# Shaping a minibinder against a bacterial adenylyltransferase

A methionine at the end of a helix offers its flexible, greasy side chain to the binder, and that is our landmark. It belongs to our target, the bacterial enzyme D-glycero-beta-D-manno-heptose 1-phosphate adenylyltransferase. Facing it is a minibinder of 92 residues.

Here is the target: MMDVRAKIMNWEKLAESIARAKATGNVIGFTNGCFDILHLGHARYLNAAKKECDKFIVAINSDSSVKRLKGPSRPINAENARVELIASLHAVDFVTIFEEDTPEKLIKFITPNILFKGGDWEEDKIAGAGYVKSMGGKVRIIAYLDGYSTTSLIDSLKK

And here is the starting binder: GDDFSSFSEEDEREYEAAMNQGGVDLDPFIEYAMFLMRVGLSKEEIERVLLNQGKWLFKDIRDDFGFFDKETFINFLIAAAYARLKEDEDDQ

Predicted complex (target, then binder):
């Protein structure tokens, strides 16, 4: 039985675990997001990213971070619920939380090999992309399914 | 024990200047090596991490410079990180 709470780590424990995993040749993948209402698009994106790395980190915006970015009505799900739901996914090896508006400080602290972002982002506008590339890593943008977003789901319920 | 001190200060300055002239910013690698030392990794473990971390970069550096020695690069990073950590401890 998988202990999903064992995947949830503070930054220091995570960084140590990742450093030791790298010492044995593991490729470390990283993505971030609010993941407020988990949906199929999230699951498919995370599964696709996991296929390209050995250990996969998902970093979750804290409640305060989400409120600054999306306004006081968000998040719908509190950070502890969001973290545990993401940790329950098979593709996810580690989960952590960040308080900042972007994961850039965390990315520098962990120094992942691959930075994953979903959608149609311009690589030069992704927080932490310059650092990851300067450290010999790469940035991967993975398209996800249309029609699977928190906004789309909320709008469909209003109809 | 691990011996991190393989470069003289003058050798470090000369190596850093050459790499900077070639467009390679060494500071992020040095800072990461300092972090790995704080975690308590052995020198051999740090070498493996830095090799794994930089593997895609090393090809680009070799293509750009026509010469690149991974061992010298790794040894420089470790020596510079160790020197910065000792300097930080002395300032505490």
């Amino acid at each position: 039985m998988m202990d999903v709470r064992a995947k949830i780590m503070n930054w220091e424990k995570l960084a140590e675990s990742i450093a030791r995993a790298k010492a044995t040749g593991n490729v470390i993948g990283f993505t971030n997001g609010c993941f407020d209402i988990l949906h199929l698009g999230h699951a498919r994106y995370l599964n696709a990213a996991k296929k390209e790395c050995d250990k996969f980190i998902v970093a979750i915006n804290s409640d305060s971070s989400v409120k600054r970015l999306k306004g006081p009505s968000r998040p719908i799900n509190a950070e502890n619920a969001r973290v545990e739901l993401i940790a329950s996914l098979h593709a996810v090896d580690f989960v952590t939380i960040f308080e900042e508006d972007t994961p850039e400080k965390l990315i520098k602290f962990i120094t992942p090999n691959i930075l994953f972002k979903g959608g149609d982002w311009e690589e030069d506008k992704i927080a932490g992309a310059g650092y990851v590339k300067s450290m010999g890593g790469k940035v991967r943008i993975i398209a996800y399914l249309d029609g699977y977003s928190t906004t789309s789901l909320i709008d469909s319920l209003k109809k | 024990g691990d011996d991190f001190s393989s470069f003289s200060e003058e050798d470090e300055r000369e190596y850093e200047a050459a790499m900077n002239q070639g467009g390679v910013d060494l500071d992020p690698f040095i800072e990461y090596a300092m972090f790995l030392m704080r975690v308590g990794l052995s020198k051999e473990e740090i070498e493996r991490v830095l090799l794994n971390q930089g593997k895609w970069l090393f090809k680009d550096i070799r293509d750009d410079f026509g010469f690149f020695d991974k061992e010298t690069f790794i040894n420089f990073l470790i020596a510079a990180a160790y020197a910065r950590l000792k300097e930080d401890e002395d300032d505490q």

The binder's third helix runs from that methionine, the target's Met135, to Ala15 and Glu16 on another target helix. Its fourth helix crosses the target's Lys22 and Ala23 and reaches Ile114 and Lys138, both on strands.

Every structure and effect we discuss is computed, by comparing predicted interfaces, and none is measured. Each mutant is built on the running best and judged against it.

## 1. Positions 32 and 45

We change the binder's tyrosine 32 to lysine and glutamate 45 to methionine. Tyr32 hydrogen-bonds to the target's Lys22 and packs against Thr111 and Met135, while Glu45 rests on Ala23.

What happens to predicted binding is that it goes down, so we keep the starting design. Lys32 hydrogen-bonds to the target's Thr111 and the backbone of Phe109, but gives up Lys22 and Met135. Met45 still rests on Ala23, though the binder's Arg48 loses its hydrogen bond there. Losing the aromatic ring may be the cost, but we cannot separate the changes.

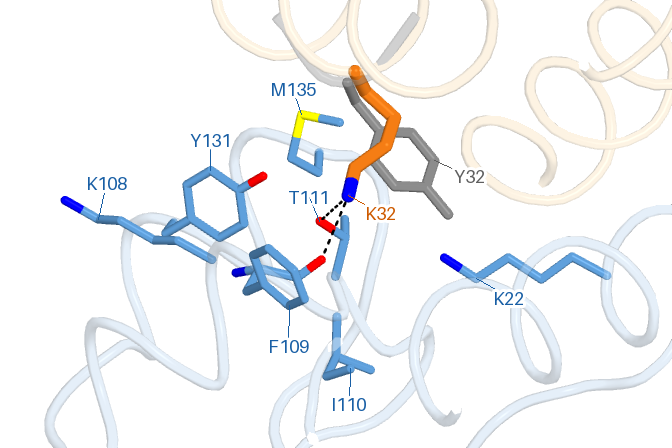
Tyrosine 32 to lysine near the target's Lys22, Thr111 and Met135, with the old side chain gray, the new one orange and target residues blue. Throughout, dashed lines are the polar contacts of just the one model drawn; only those that persist from model to model count as bonds in the text.

## 2. Positions 29 and 56

Next come phenylalanine 29 to isoleucine and tryptophan 56 to histidine. Phe29 touches the target's Met135, and Trp56 spreads across Asn113, Ile114, Gly137 and Lys138.

Here is the call: predicted binding is flat, and the starting design stays. Ile29 still reaches Met135, although the binder's Pro28 no longer does. The smaller His56 touches only the target's Gly136. The contacts do not explain why so much lost packing costs so little.

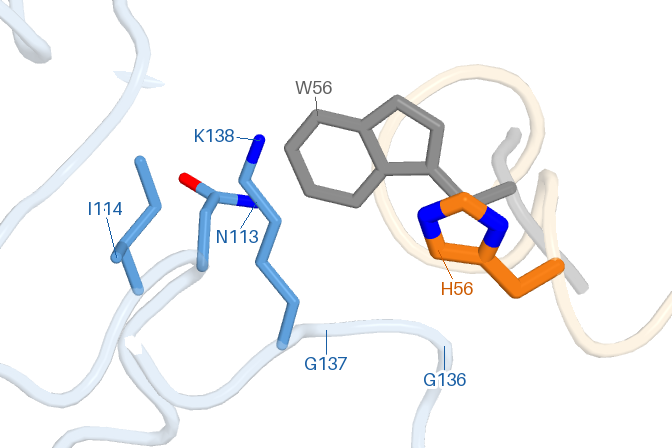
Tryptophan 56 to histidine beside the target's Asn113, Ile114 and Gly136 to Lys138.

## 3. Positions 49 and 52

Now take valine 49 to glutamate and asparagine 52 to glutamate. Val49 packs against the target's Lys22 and Ala23, and Asn52 hydrogen-bonds to the backbone of Asn26.

Honestly, this mutant looks like a big step backward in the prediction, and we drop it. It has no reliable docked position, so there are no new contacts to read. Charges pressed against an alanine and a stretch of backbone may shed water without finding good partners.

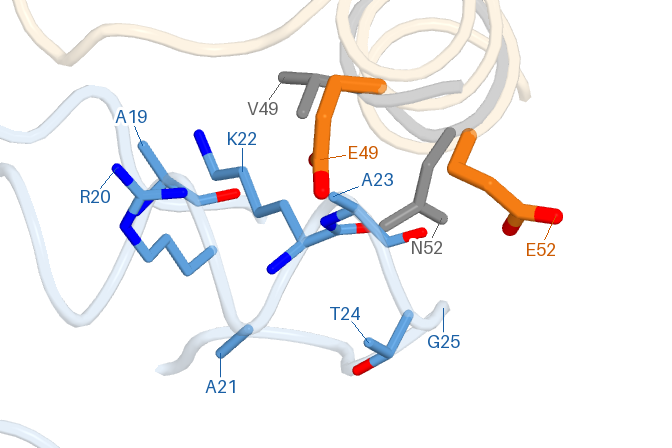
Valine 49 to glutamate and asparagine 52 to glutamate, laid onto the earlier pose by the target's Ala19 to Gly25.

## 4. Positions 24 and 28

Here we have valine 24 to leucine and proline 28 to glycine. Val24, in a binder loop, has no consistent partner, while Pro28 leans on the target's Met135.

Predicted binding goes up, and this becomes the running best. Leu24 reaches the target's Ser134, and the binder's Asp25 forms a backbone-to-backbone hydrogen bond with that serine. Gly28 only grazes Met135, and the binder's Gln53 stops packing on Thr111 and Met135. A longer side chain and a freer backbone may together let the loop settle onto the target.

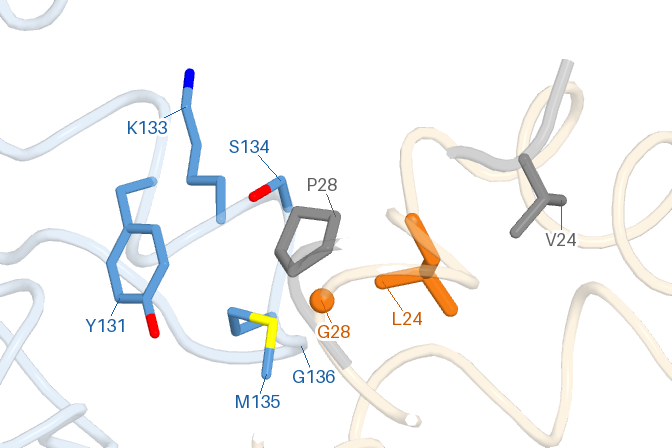
Valine 24 to leucine and proline 28 to glycine beside the target's Lys133 to Gly136.

## 5. Positions 52 and 53

The next pair is asparagine 52 to tyrosine and glutamine 53 to arginine. In the running best, Asn52 just brushes the target's Gly25 and Asn113. Gln53 hydrogen-bonds to Lys22 and to the backbone of Met135.

The call here is that predicted binding is sharply down, so neither change stays. No trustworthy complex emerges. Arginine would bring a positive charge up to the target's Lys22, and tyrosine may be too bulky for its spot. Either could be responsible.

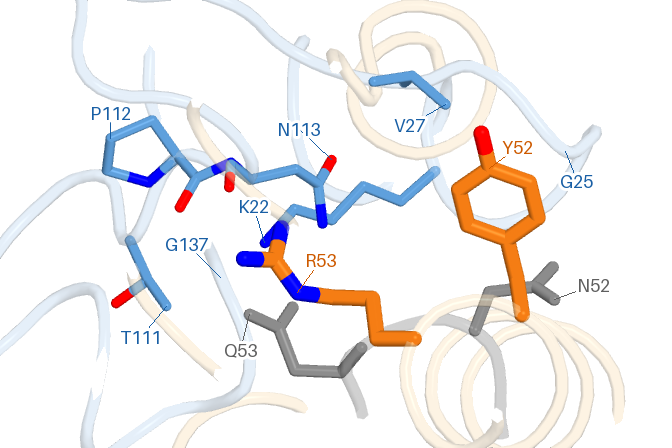
Asparagine 52 to tyrosine and glutamine 53 to arginine, laid onto the earlier pose near the target's Lys22, Gly25 and Asn113.

## 6. Positions 23 and 35

Consider the binder's glycine 23 to serine and phenylalanine 35 to alanine. Gly23 skims the target's Lys133 and Ser134, and Phe35 covers Ala15.

This mutant models as a major setback, and we leave it behind. The binder shifts, and neither new residue holds a contact. Its Tyr32, Leu41 and Glu45 also lose their packing on the target's Met135, Arg20 and Ala23, respectively. Removing the ring probably takes away a hydrophobic support, though serine could also constrain the loop.

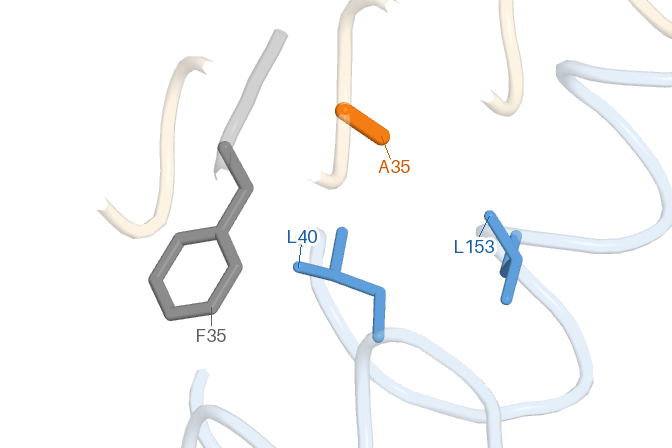
Phenylalanine 35 to alanine, with the old binder laid onto the new pose near the target's Leu40 and Leu153.

## 7. Position 39

This time we change only valine 39 to glutamate. Val39 packs against the target's Glu16, and its backbone hydrogen-bonds to Arg20.

What happens to modelled binding is that it falls steeply, and the valine stays. The mutant finds no dependable placement. This position seems to want nonpolar packing, and glutamate would also set one negative charge against another, which the nearby Arg20 apparently cannot offset.

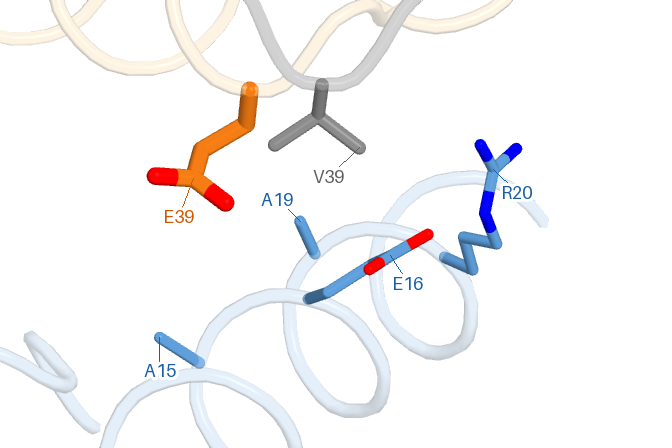
Valine 39 to glutamate, laid onto the earlier pose by the target's Ala15, Glu16, Ala19 and Arg20.

## 8. Positions 25 and 39

Now we try aspartate 25 to threonine with valine 39 to asparagine. Asp25 pairs backbones with the target's Ser134, and Val39 sits against Glu16 and Arg20.

Here is the call: predicted binding is far down, and the running best stands. Again the docking is unresolved. Asparagine is uncharged, so polarity alone may be unwelcome at 39, but the branched threonine could equally disturb the loop.

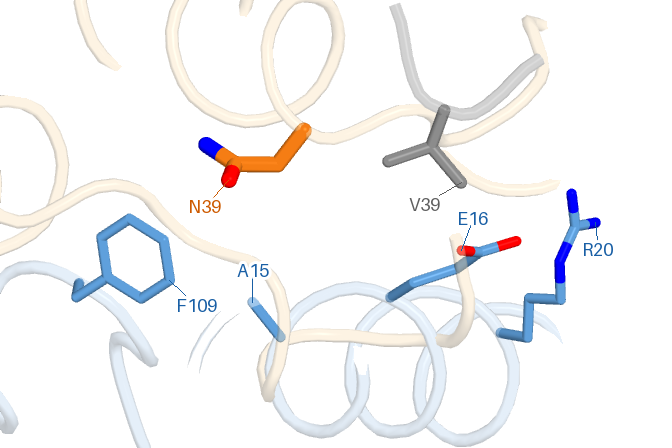
Valine 39 to asparagine, laid onto the earlier pose near the target's Ala15, Glu16 and Arg20.

## 9. Positions 39 and 52

Take valine 39 to isoleucine and asparagine 52 to threonine. Val39 lies on the target's Glu16, while Asn52 has only glancing contact with Gly25 and Asn113.

Honestly, this mutant looks like an improvement in the prediction, and we carry both changes forward. Ile39 keeps the packing on Glu16 and the backbone bond to Arg20. Thr52 packs on the target's Lys22 and hydrogen-bonds to its backbone, while its own backbone bonds to Asn113. The binder's Tyr32 slips off Met135, and Glu45 off Ala23. Threonine's compact pairing of hydroxyl and methyl plausibly suits this spot, though isoleucine's extra carbon may contribute.

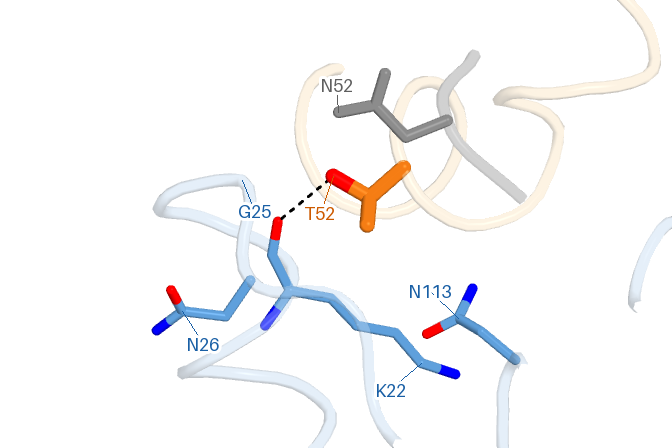
Asparagine 52 to threonine among the target's Lys22, Gly25, Asn26 and Asn113.

## 10. Positions 48 and 56

Next are arginine 48 to lysine and tryptophan 56 to phenylalanine. Arg48 packs on the target's Ala23 and hydrogen-bonds to its backbone. Trp56 covers the patch around Ile114 and Lys138.

Predicted binding drops a long way, so we discard the pair. The binder moves, and neither replacement has a lasting partner. Both changes preserve the chemical class, but trimming both contacts together may loosen the fourth helix.

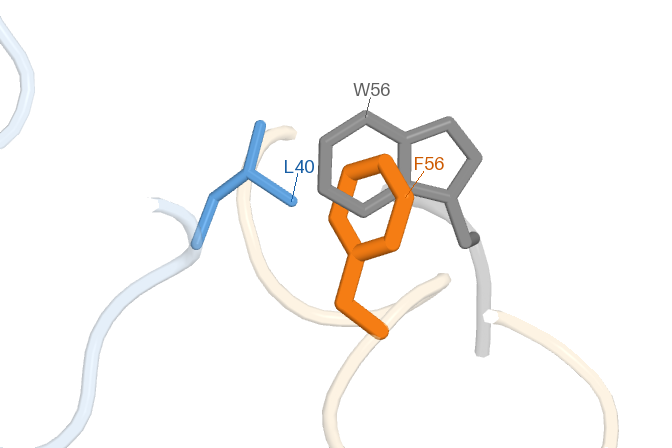
Tryptophan 56 to phenylalanine, with the old binder laid onto the new pose near the target's Leu40.

## 11. Positions 49 and 57

We turn to valine 49 to alanine and leucine 57 to threonine. Val49 touches the target's Lys22 and Ala23, and Leu57 has no regular contact.

The call is that predicted binding is flat, so we adopt neither. Ala49 keeps the same partners, and Thr57 meets the target's Gly136. The binder's Tyr32 now packs on Lys22, and Glu45 returns to Ala23. A methyl group seems enough at 49, perhaps because its neighbors close in.

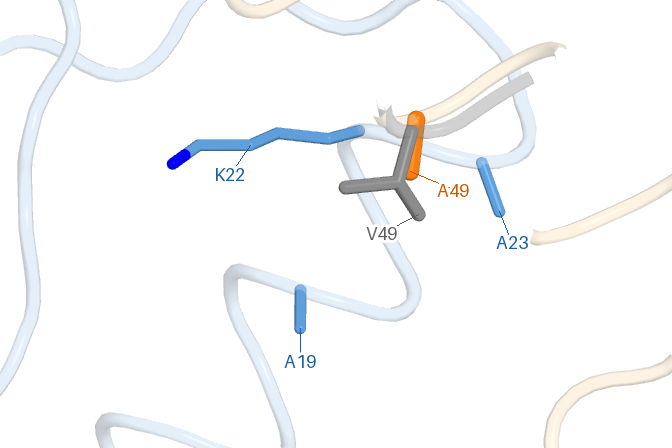
Valine 49 to alanine against the target's Ala19, Lys22 and Ala23.

## 12. Positions 41 and 45

Here the changes are leucine 41 to valine and glutamate 45 to aspartate. Leu41 packs against the target's Arg20, and Glu45 lightly touches Arg20 and Ala23.

This mutant looks like a long step backward in the model, and we set it aside. No convincing arrangement is found. Both side chains lose a carbon, so valine may fall short of Arg20, and aspartate is also a poorer helix former than glutamate.

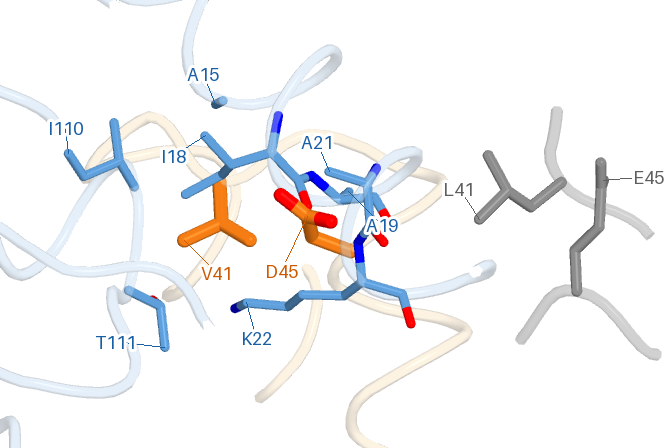
Leucine 41 to valine and glutamate 45 to aspartate, laid onto the earlier pose near the target's Ala15, Ala19 and Lys22.

## 13. Positions 49 and 56

Now combine valine 49 to alanine with tryptophan 56 to phenylalanine. Val49 rests on the target's Lys22 and Ala23, and Trp56 on Asn113, Ile114, Gly137 and Lys138.

What happens to predicted binding is that it stays put, and so does the running best. Ala49 keeps its partners, and Phe56 keeps all but Asn113. The binder's Tyr32 and Glu45 gain the same packing as in mutant 11, while Asp25 stops packing on the target's Ser134. The smaller ring can apparently serve in this setting.

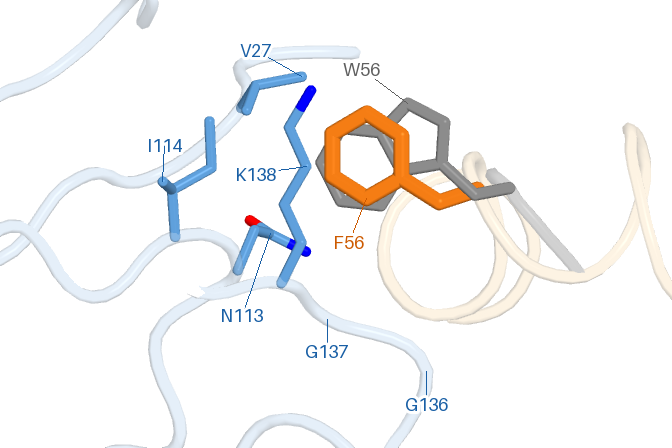
Tryptophan 56 to phenylalanine beside the target's Asn113, Ile114, Gly137 and Lys138.

## 14. Positions 56 and 57

We pair tryptophan 56 to phenylalanine with leucine 57 to threonine. Trp56 lies across the target's Ile114 patch, while Leu57 makes no steady contact.

Here is the call: predicted binding is heavily down, and both changes go. The mutant cannot be placed with confidence. Each change was tolerated alongside Ala49, so the combination may matter, or the alanine may have compensated. The contacts cannot tell us which.

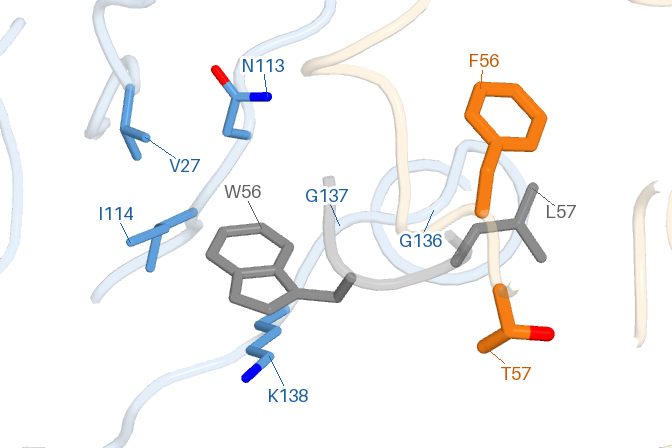
Tryptophan 56 to phenylalanine and leucine 57 to threonine, laid onto the earlier pose by the target's Asn113, Ile114 and Lys138.

## 15. Position 48

Now we take arginine 48 to lysine alone. Arg48 both packs on the target's Ala23 and hydrogen-bonds to its backbone.

Honestly, this mutant looks like a wash in the prediction, and we keep arginine. Lys48 retains the packing without the hydrogen bond, so that bond seems dispensable here. It also tells us that lysine alone does not account for mutant 10.

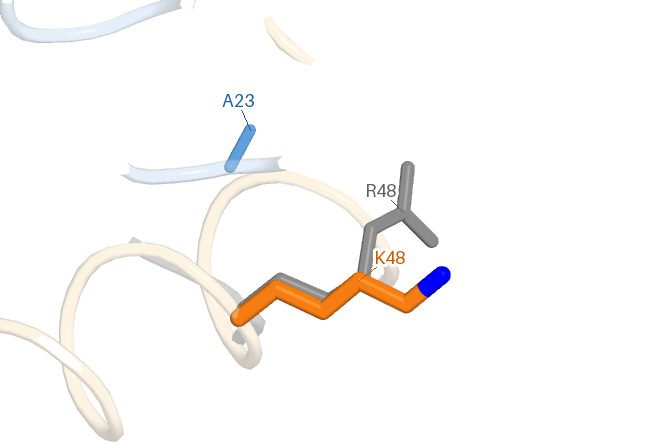
Arginine 48 to lysine next to the target's Ala23.

## 16. Position 24

We change leucine 24 to tyrosine. Leu24 packs against the target's Ser134.

Predicted binding goes up, and this mutant becomes the running best. Tyr24 lies against the target's Gly136, and the binder's Tyr32 regains Met135. Glycine leaves its backbone exposed, which probably gives a flat ring a good surface to rest on.

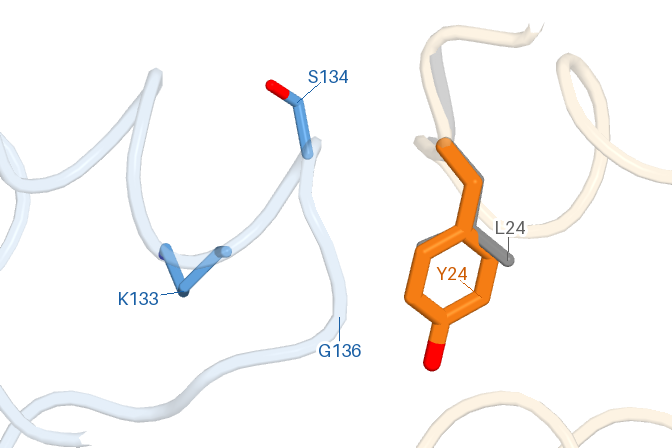
Leucine 24 to tyrosine beside the target's Lys133, Ser134 and Gly136.

## What this target wants

That mutant is the best overall, carrying Tyr24, Gly28, Ile39 and Thr52. Its interface is modelled with confidence, and it is predicted to bind far better than the starting design.

Here is its sequence: GDDFSSFSEEDEREYEAAMNQGGYDLDGFIEYAMFLMRIGLSKEEIERVLLTQGKWLFKDIRDDFGFFDKETFINFLIAAAYARLKEDEDDQ

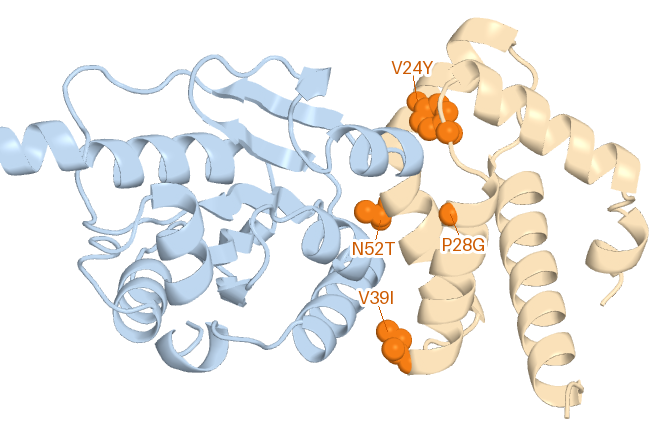
The final complex, with the target pale blue, the binder pale orange and the side chains that differ from the start as orange spheres.

Around the target's Met135, the predictions favor an aromatic ring at binder position 24, over Gly136, and a loop whose Asp25 can pair backbones with Ser134. They keep a hydrophobic residue at 29 and tyrosine at 32, which spans Met135, Thr111 and Lys22.

Along the target helix from Ala15 to Ala23, they favor nonpolar packing from the binder's Phe35, Ile39 and Leu41, with a small nonpolar residue at 49. Arginine or lysine serves at 48. The target's Lys22 is met by neutral hydrogen-bonding side chains, the binder's Thr52 and Gln53. Over the target's Ile114 and Lys138, tryptophan is the safest choice for binder position 56, since phenylalanine holds up in only one of its pairings.

The predictions argue most clearly against glutamate at binder position 39. With less certainty, because these changes came in pairs, they also discourage asparagine at 39, acids at 49 and 52, bulk at 52, positive charge at 32 or 53, and shortening the side chains at 35, 41 and 45.